# Mutating a minibinder against a cupin domain

A site that mixes hydrophobic side chains, histidines and charged groups poses a chemical trade-off: covering nonpolar surface is favorable, but polar groups stripped of water need new partners. Here that site lies on the strands and loops of a cupin domain-containing protein from Clostridiaceae, and the binder has 86 residues. All structures and binding effects come from computation, not measurement.

Target: MKVVDKVELNPINIESLGDSKKLLGINSKFKTMYFNFEEGKGLPDHVHNSYASIFVYDGKVEITFTTGEKFMLDKGGYLAFDARVKHNVIAQVPSRVLVNISAELNVK

Starting binder: GPSLLALWYSPEELEQVMEIEAGTDRPGSPELFGGFTLPDEELERDLAENPEFRAVFERFEKRALPGSKKRAFVRRVLARARERAQ

Predicted structure:
């Protein structure tokens, strides 16, 4: 059975989004999530079986890994990471972020 | 409490995710796309309390490849969600 992704070309201007969250794009290789967090909100401790990245369009967030690393990311901040390490993201001020998440990693 | 799935998705967005998951499913596939973002108990509660999200998982179960880990996971959480609703 052959899997074929369908590509729709729909540009999105995140500056004009009114949503608190939105799936911006998805295919068989990755998905991109948009979040607009109020101060003190975010993503609680979680994991994905994936590689991921976070980009701060606006605001300031702290990403914390259970292995001890903490990073404060503000406007323009970017971090690529192994999402299998448990982590959380907490907005320090109202913040807009993009999160890219790869397809599942091979176990072996 | 508030739905934890709704932190990530509308039901329509979750359907898009599950369409990709079904289309990429194969005998050796790991569990759902990158793992689900919730502990199993929280996901089971969400599905028990939110019929629109539960319906997405039920439709995925019908499309999923028999014997795949993705299908087994969805069947397991749906069974437990139904128990919680009783």
């Amino acid at each position: 059975m052959k899997v074929v992704d369908k590509v729709e070309l729909n540009p999105i201007n995140i500056e004009s989004l009114g949503d608190s969250k939105k799936l911006l794009g998805i295919n068989s290789k990755f998905k991109t999530m948009y979040f607009n967090f109020e101060e003190g909100k975010g993503l609680p401790d979680h994991v994905h079986n994936s590689y991921a990245s976070i980009f701060v369009y606006d605001g300031k967030v702290e990403i914390t890994f259970t292995t001890g690393e903490k990073f404060m990311l503000d406007k323009g901040g970017y971090l690529a990471f192994d999402a299998r390490v448990k982590h959380n993201v907490i907005a320090q001020v109202p913040s807009r972020v993009l999160v890219n998440i790869s397809a599942e990693l091979n176990v072996k | 409490g508030p739905s934890l799935l709704a932190l990530w998705y509308s039901p329509e967005e979750l359907e898009q995710v599950m369409e990709i998951e079904a289309g990429t499913d194969r005998p050796g596939s790991p569990e759902l796309f990158g793992g689900f973002t919730l502990p199993d108990e929280e996901l089971e509660r969400d599905l028990a309390e939110n019929p629109e999200f539960r319906a997405v998982f039920e439709r995925f179960e019908k499309r999923a490849l028999p014997g795949s880990k993705k299908r087994a996971f969805v069947r397991r959480v749906l069974a437990r969600a139904r128990e919680r609703a009783q």

Each design mutates the reference, the best binder so far, and is compared with it. Residues belong to the binder unless assigned to the target.

## p.Glu13Val

With p.Glu13Val, predicted binding weakens relative to the reference. Glu13, in helix 2, lies against target Lys22 and Leu23 and hydrogen-bonds to the latter's backbone. Valine's side chain cannot make that bond, which may explain why the variant finds no reliable placement.

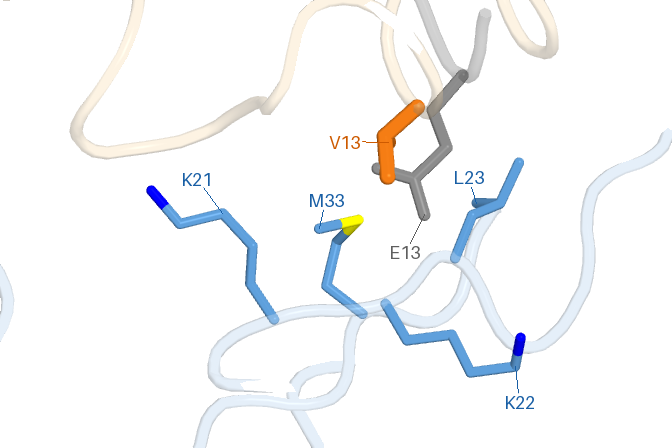
Close-up of p.Glu13Val near target Lys22 and Leu23, with the old side chain gray, the new one orange and target residues blue. Here and below, any dashes link polar atoms that lie close in one sampled model; some don't hold up in repeat predictions, and the text doesn't count them.

## p.Gly28Ser, p.Phe33Ile, p.Phe36Met and p.Leu65Phe

The modelled interface with these four loop mutations is likely better than the reference's, and this design replaces it. Met36 rests on target His48, whereas Phe36 only grazed target Val47. Ser28 brushes target Glu104 and Val107, Ile33 gives up Phe33's contacts, and position 65 still makes no lasting contact.

The binder also shifts. Some packing is lost, but Leu4 gains target Pro44 and His46, Gln16 gains target Ile26, and Glu21 leaves the like-charged target Glu104. No single mutation can be credited.

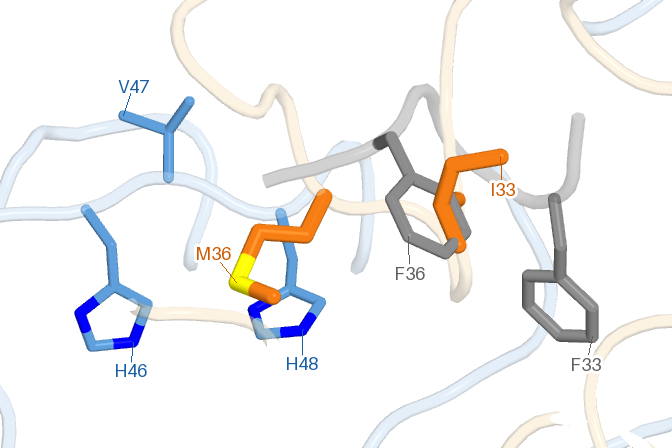
p.Phe33Ile and p.Phe36Met with target His46, Val47 and His48, the old binder overlaid on the new pose.

## p.Ile20Thr, p.Leu32Lys, p.Gly35Pro and p.Phe60Ile

This variant shows much poorer predicted binding and has no dependable pose. In the reference, Ile20 covers target Ile26 and Asn27, Leu32 meets target Glu104, and Gly35 bonds backbone to backbone with target Asn49. Phe60 has no stable target contact. Threonine offers less nonpolar surface and proline constrains the loop, but their effects cannot be separated.

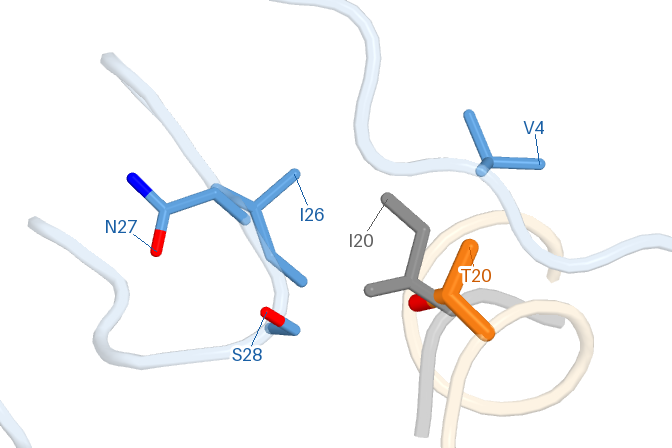
p.Ile20Thr near target Ile26 and Asn27, superposed on the earlier pose.

## p.Met36Asn

The computed effect of p.Met36Asn on binding is strongly unfavorable. A hydrogen bond to target His48 replaces methionine's packing there, suggesting that nonpolar cover of the ring is worth more than a polar partner.

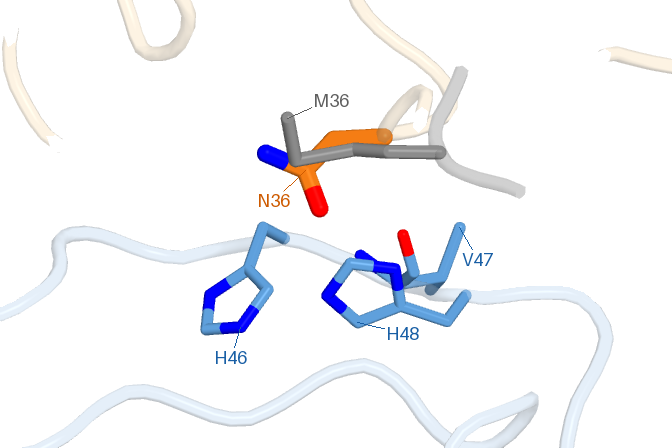
p.Met36Asn beside target His46, Val47 and His48.

## p.Tyr9Arg

Predicted binding weakens sharply with p.Tyr9Arg, and the complex cannot be modelled with confidence. Tyr9, just after helix 1, lies on target Lys31 and Met33. Arginine removes the ring and could bring positive charge close to that lysine.

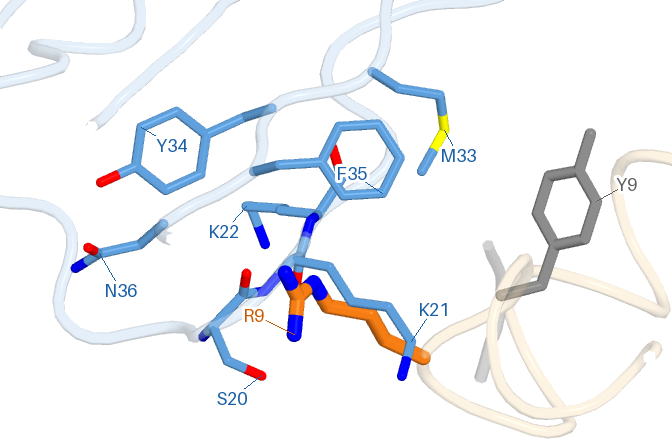
p.Tyr9Arg near target Lys21 and Met33, superposed on the earlier pose.

## p.Ala6Lys

For p.Ala6Lys, the modelled interface is likely better, and the design becomes the reference. Either residue at this helix 1 position bonds to target Lys21 through its backbone. Elsewhere, Arg26 gains target Ala103 and Gln16 loses target Ile26. These contacts do not explain the improvement.

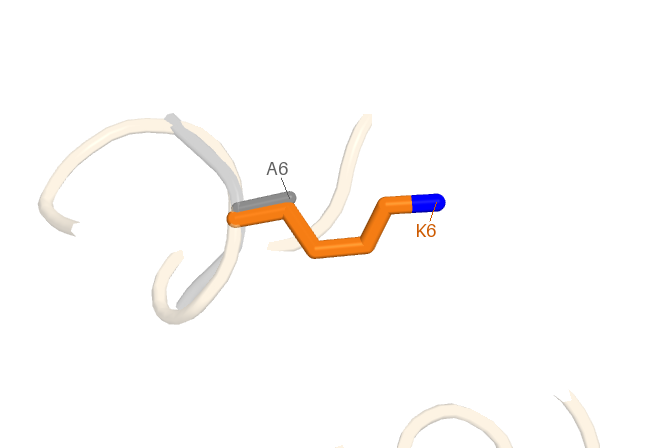
p.Ala6Lys, with no target residue near enough to be drawn.

## p.Glu13Met and p.Val17Tyr

This helix 2 variant shows far poorer predicted binding. Met13 extends its packing to target Lys21 and Met33 but lacks the bond to the backbone of target Leu23. Tyr17 contacts target Ile26 as valine does, and Tyr9 loses target Lys31. The missing bond fits the p.Glu13Val result, although tyrosine's bulk may contribute.

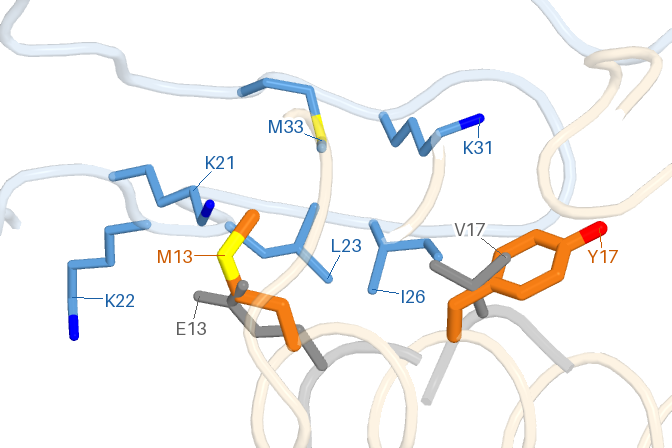
p.Glu13Met and p.Val17Tyr with target Lys22, Leu23, Ile26 and Met33.

## p.Met36Gln

The computed effect of p.Met36Gln is markedly unfavorable. Glutamine keeps the packing on target His48 and adds a hydrogen bond, yet neighboring Thr37 loses its backbone bond to target Val47. Since asparagine also fares badly, polarity seems more to blame than length.

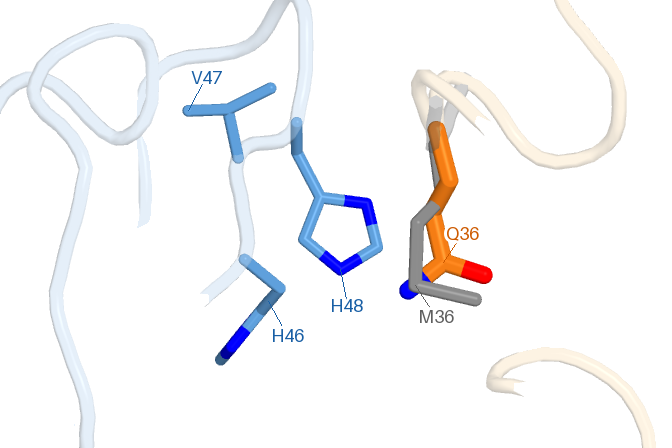
p.Met36Gln beside target His46, Val47 and His48.

## p.Tyr9Phe and p.Ser28Gly

With this pair, predicted binding is greatly weakened and placement is uncertain. Phenylalanine removes the hydroxyl from a ring that rests on target Lys31. Glycine removes a side chain that skims target Glu104 and Val107, and may loosen the loop. Either could be responsible.

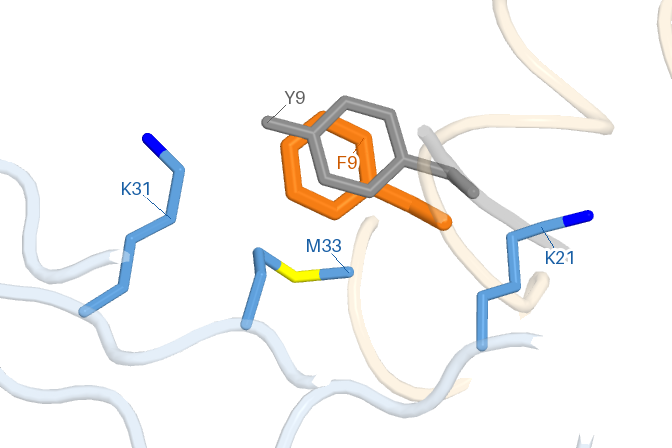
p.Tyr9Phe near target Lys31 and Met33, superposed on the earlier pose.

## p.Gly23Phe and p.Arg26Ile

The modelled interface for these mutations is likely far worse. Gly23, in helix 2, scarcely reaches target Lys2, whereas Phe23 gains packing and a backbone bond with target Val3. Ile26 retains arginine's contact with target Ser28 but not target Ala103. Thr37 again loses its bond to target Val47, so the new contacts may come at the loop's expense.

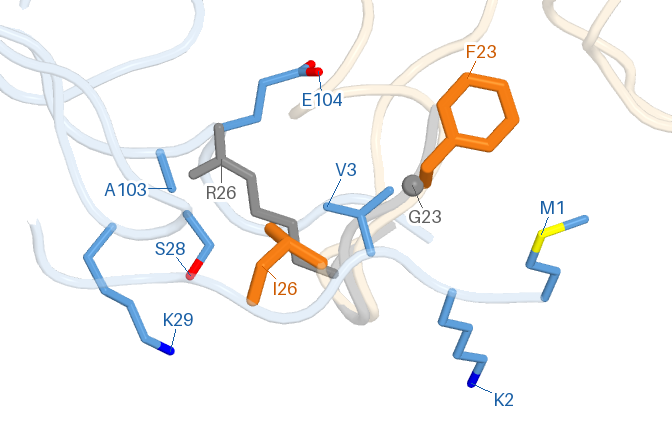
p.Gly23Phe and p.Arg26Ile with target Lys2, Val3, Ser28 and Ala103.

## p.Arg26Thr and p.Ser28Asn

This variant shows better predicted binding and is carried forward as the reference. Thr26 only brushes target Ser28 and Lys29, giving up arginine's packing, while Asn28 settles against target Glu104, which serine hardly reached. A polar amide plausibly suits that acidic neighbor, and dropping arginine may ease repulsion from target Lys29. Neither mutation is tested alone.

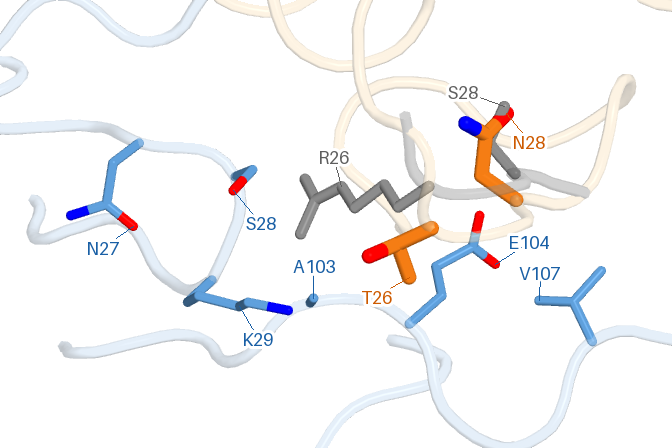
p.Arg26Thr and p.Ser28Asn with target Ser28, Lys29, Glu104 and Val107.

## p.Trp8Arg

The computed effect of p.Trp8Arg is highly unfavorable, with no credible pose. From helix 1, Trp8 fills a pocket formed by target Met33, Phe35, Leu43, His46, His48 and Ile101. Arginine lacks the broad indole surface and would probably pay heavily to bury its charge there.

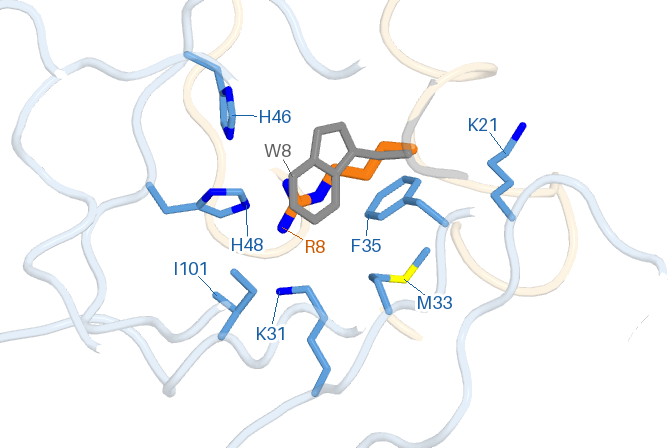
p.Trp8Arg near target Met33, Phe35, His46, His48 and Ile101, superposed on the earlier pose.

## p.Lys6Arg and p.Leu7Gln

Predicted binding falls steeply with this helix 1 pair. Arg6 keeps the backbone bond to target Lys21, and Gln7 still meets target Pro44, although an amide presumably suits that nonpolar ring less than leucine does. Farther away, Tyr9, Pro27 and Thr37 lose their contacts with target Lys31, Val107 and Val47, respectively.

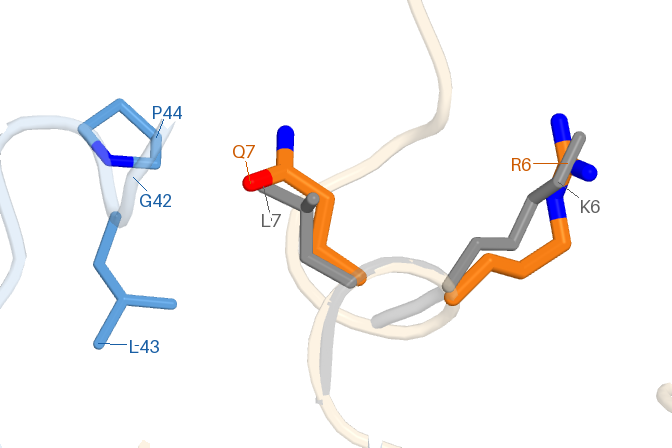
p.Lys6Arg and p.Leu7Gln with target Gly42, Leu43 and Pro44.

## p.Met36Glu

For p.Met36Glu, the modelled interface is likely much worse, and the pose is unreliable. Met36 covers both His46 and His48 of the target in the current reference. A carboxylate is costly to remove from water, consistent with the preference for a nonpolar residue inferred from the amides.

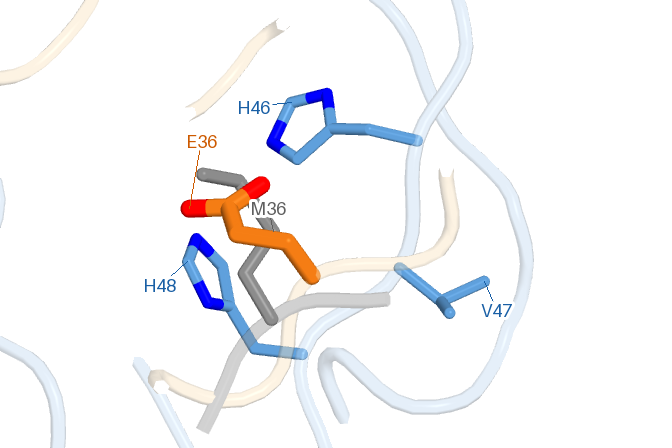
p.Met36Glu beside target His46, Val47 and His48.

## p.Glu13Lys, p.Thr26Ala, p.Ser29Tyr and p.Gly34Asn

This variant shows far poorer predicted binding, without a trustworthy placement. Lys13 reverses the charge beside target Lys22, and Ala26 trims a marginal contact. Tyr29 replaces a serine hydrogen-bonded to target Glu104, and Asn34 replaces a glycine whose backbone bonds to target Lys31. Several polar contacts are at risk together, so the cause is unresolved.

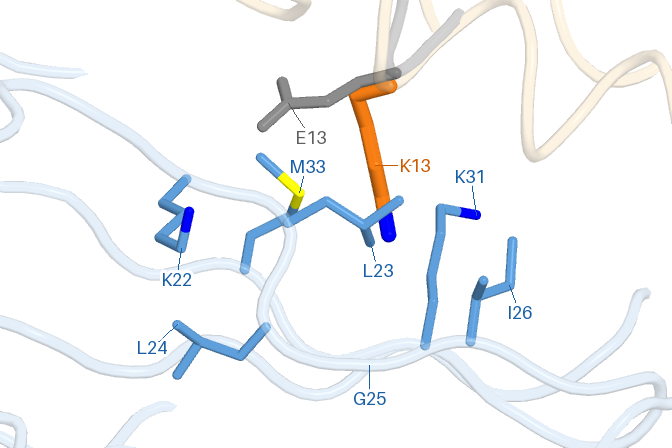
p.Glu13Lys near target Lys22, Leu23 and Lys31, superposed on the earlier pose.

## p.Leu7Glu and p.Thr37Ile

The computed effect of this pair is strongly unfavorable. Glu7 makes only glancing contact with target Pro44, where leucine packs, while Ile37 preserves the backbone bond to target Val47. Despite some new loop contacts, Ser29 loses its bonds to target Glu104 and Glu21 approaches that like charge. Poorer nonpolar cover at position 7 is a plausible contributor.

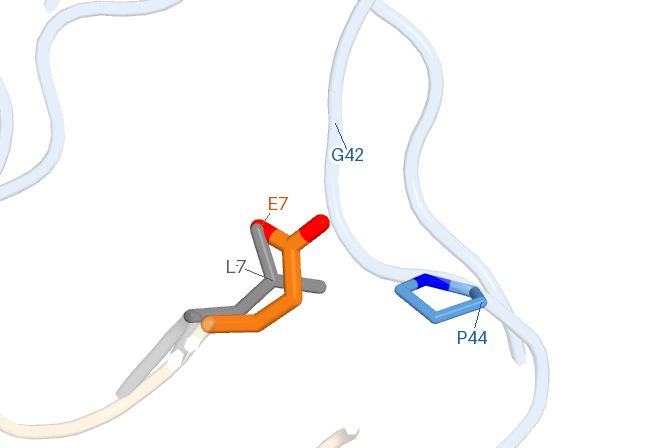
p.Leu7Glu beside target Gly42 and Pro44.

## p.Gln16Asp

With p.Gln16Asp, predicted binding weakens greatly. Gln16, in helix 2, lies against target Ile26 in the current reference, but aspartate hardly reaches it. The contacts of Tyr9 and Pro27 and the backbone bond of Ser29 also disappear. A short, charged side chain appears ill-suited to this hydrophobic patch.

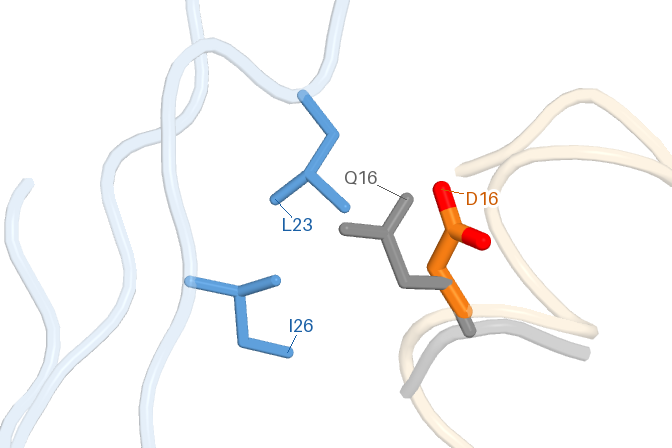
p.Gln16Asp with target Leu23 and Ile26.

## p.Tyr9Arg and p.Arg63Asn

The modelled interface for this pair is likely far worse, with no secure pose. Arg9 again displaces the ring that contacts target Lys31, while Arg63, in helix 4, has no persistent target contact to lose. The earlier result for p.Tyr9Arg alone points to position 9.

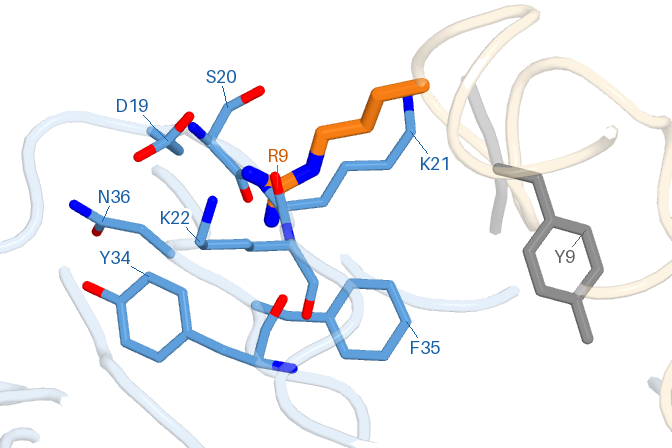
p.Tyr9Arg near target Lys21, Lys22 and Phe35, superposed on the earlier pose.

## The final design

The best design carries p.Ala6Lys, p.Arg26Thr, p.Gly28Asn, p.Phe33Ile, p.Phe36Met and p.Leu65Phe relative to the start. It is predicted to bind far better than the starting binder, and its interface is modelled with confidence.

Final binder: GPSLLKLWYSPEELEQVMEIEAGTDTPNSPELIGGMTLPDEELERDLAENPEFRAVFERFEKRAFPGSKKRAFVRRVLARARERAQ

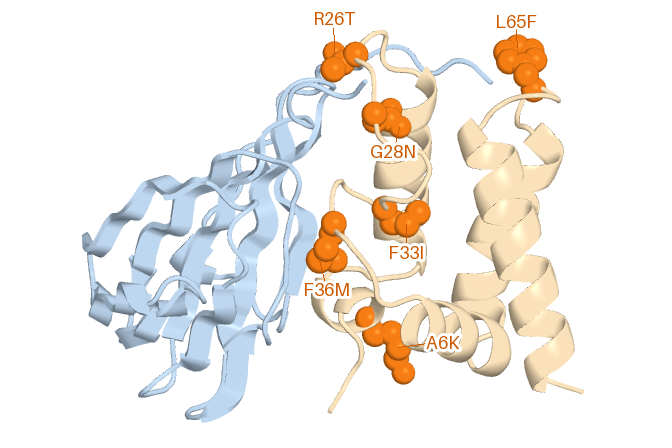
The final complex, with the target pale blue, the binder pale orange and side chains that differ from the start as orange spheres.

## What the predictions favor

The predictions favor a large aromatic anchor, Trp8, in the target's hydrophobic and histidine-lined pocket, with nonpolar Met36 covering target His46 and His48. Leu4 and Leu7 shield target Pro44, and Tyr9 rests on target Lys31. Along helix 2, Glu13 supplies a hydrogen-bond acceptor for the backbone of target Leu23, while uncharged Gln16, Val17 and Ile20 gather around target Ile26.

In the loop, neutral polar Asn28 and Ser29 meet target Glu104, and Gly34, Gly35 and Thr37 provide backbone bonds. The case for these loop residues rests on contacts and combined mutations. Lys6 is favored over alanine for reasons that remain unclear.

The predictions argue against arginine at positions 8 and 9, amides or acids at 36, aspartate at 16, replacing Glu13 and, less certainly, polar residues at 7. An added hydrogen bond or wider packing does not by itself improve predicted binding when existing contacts are lost.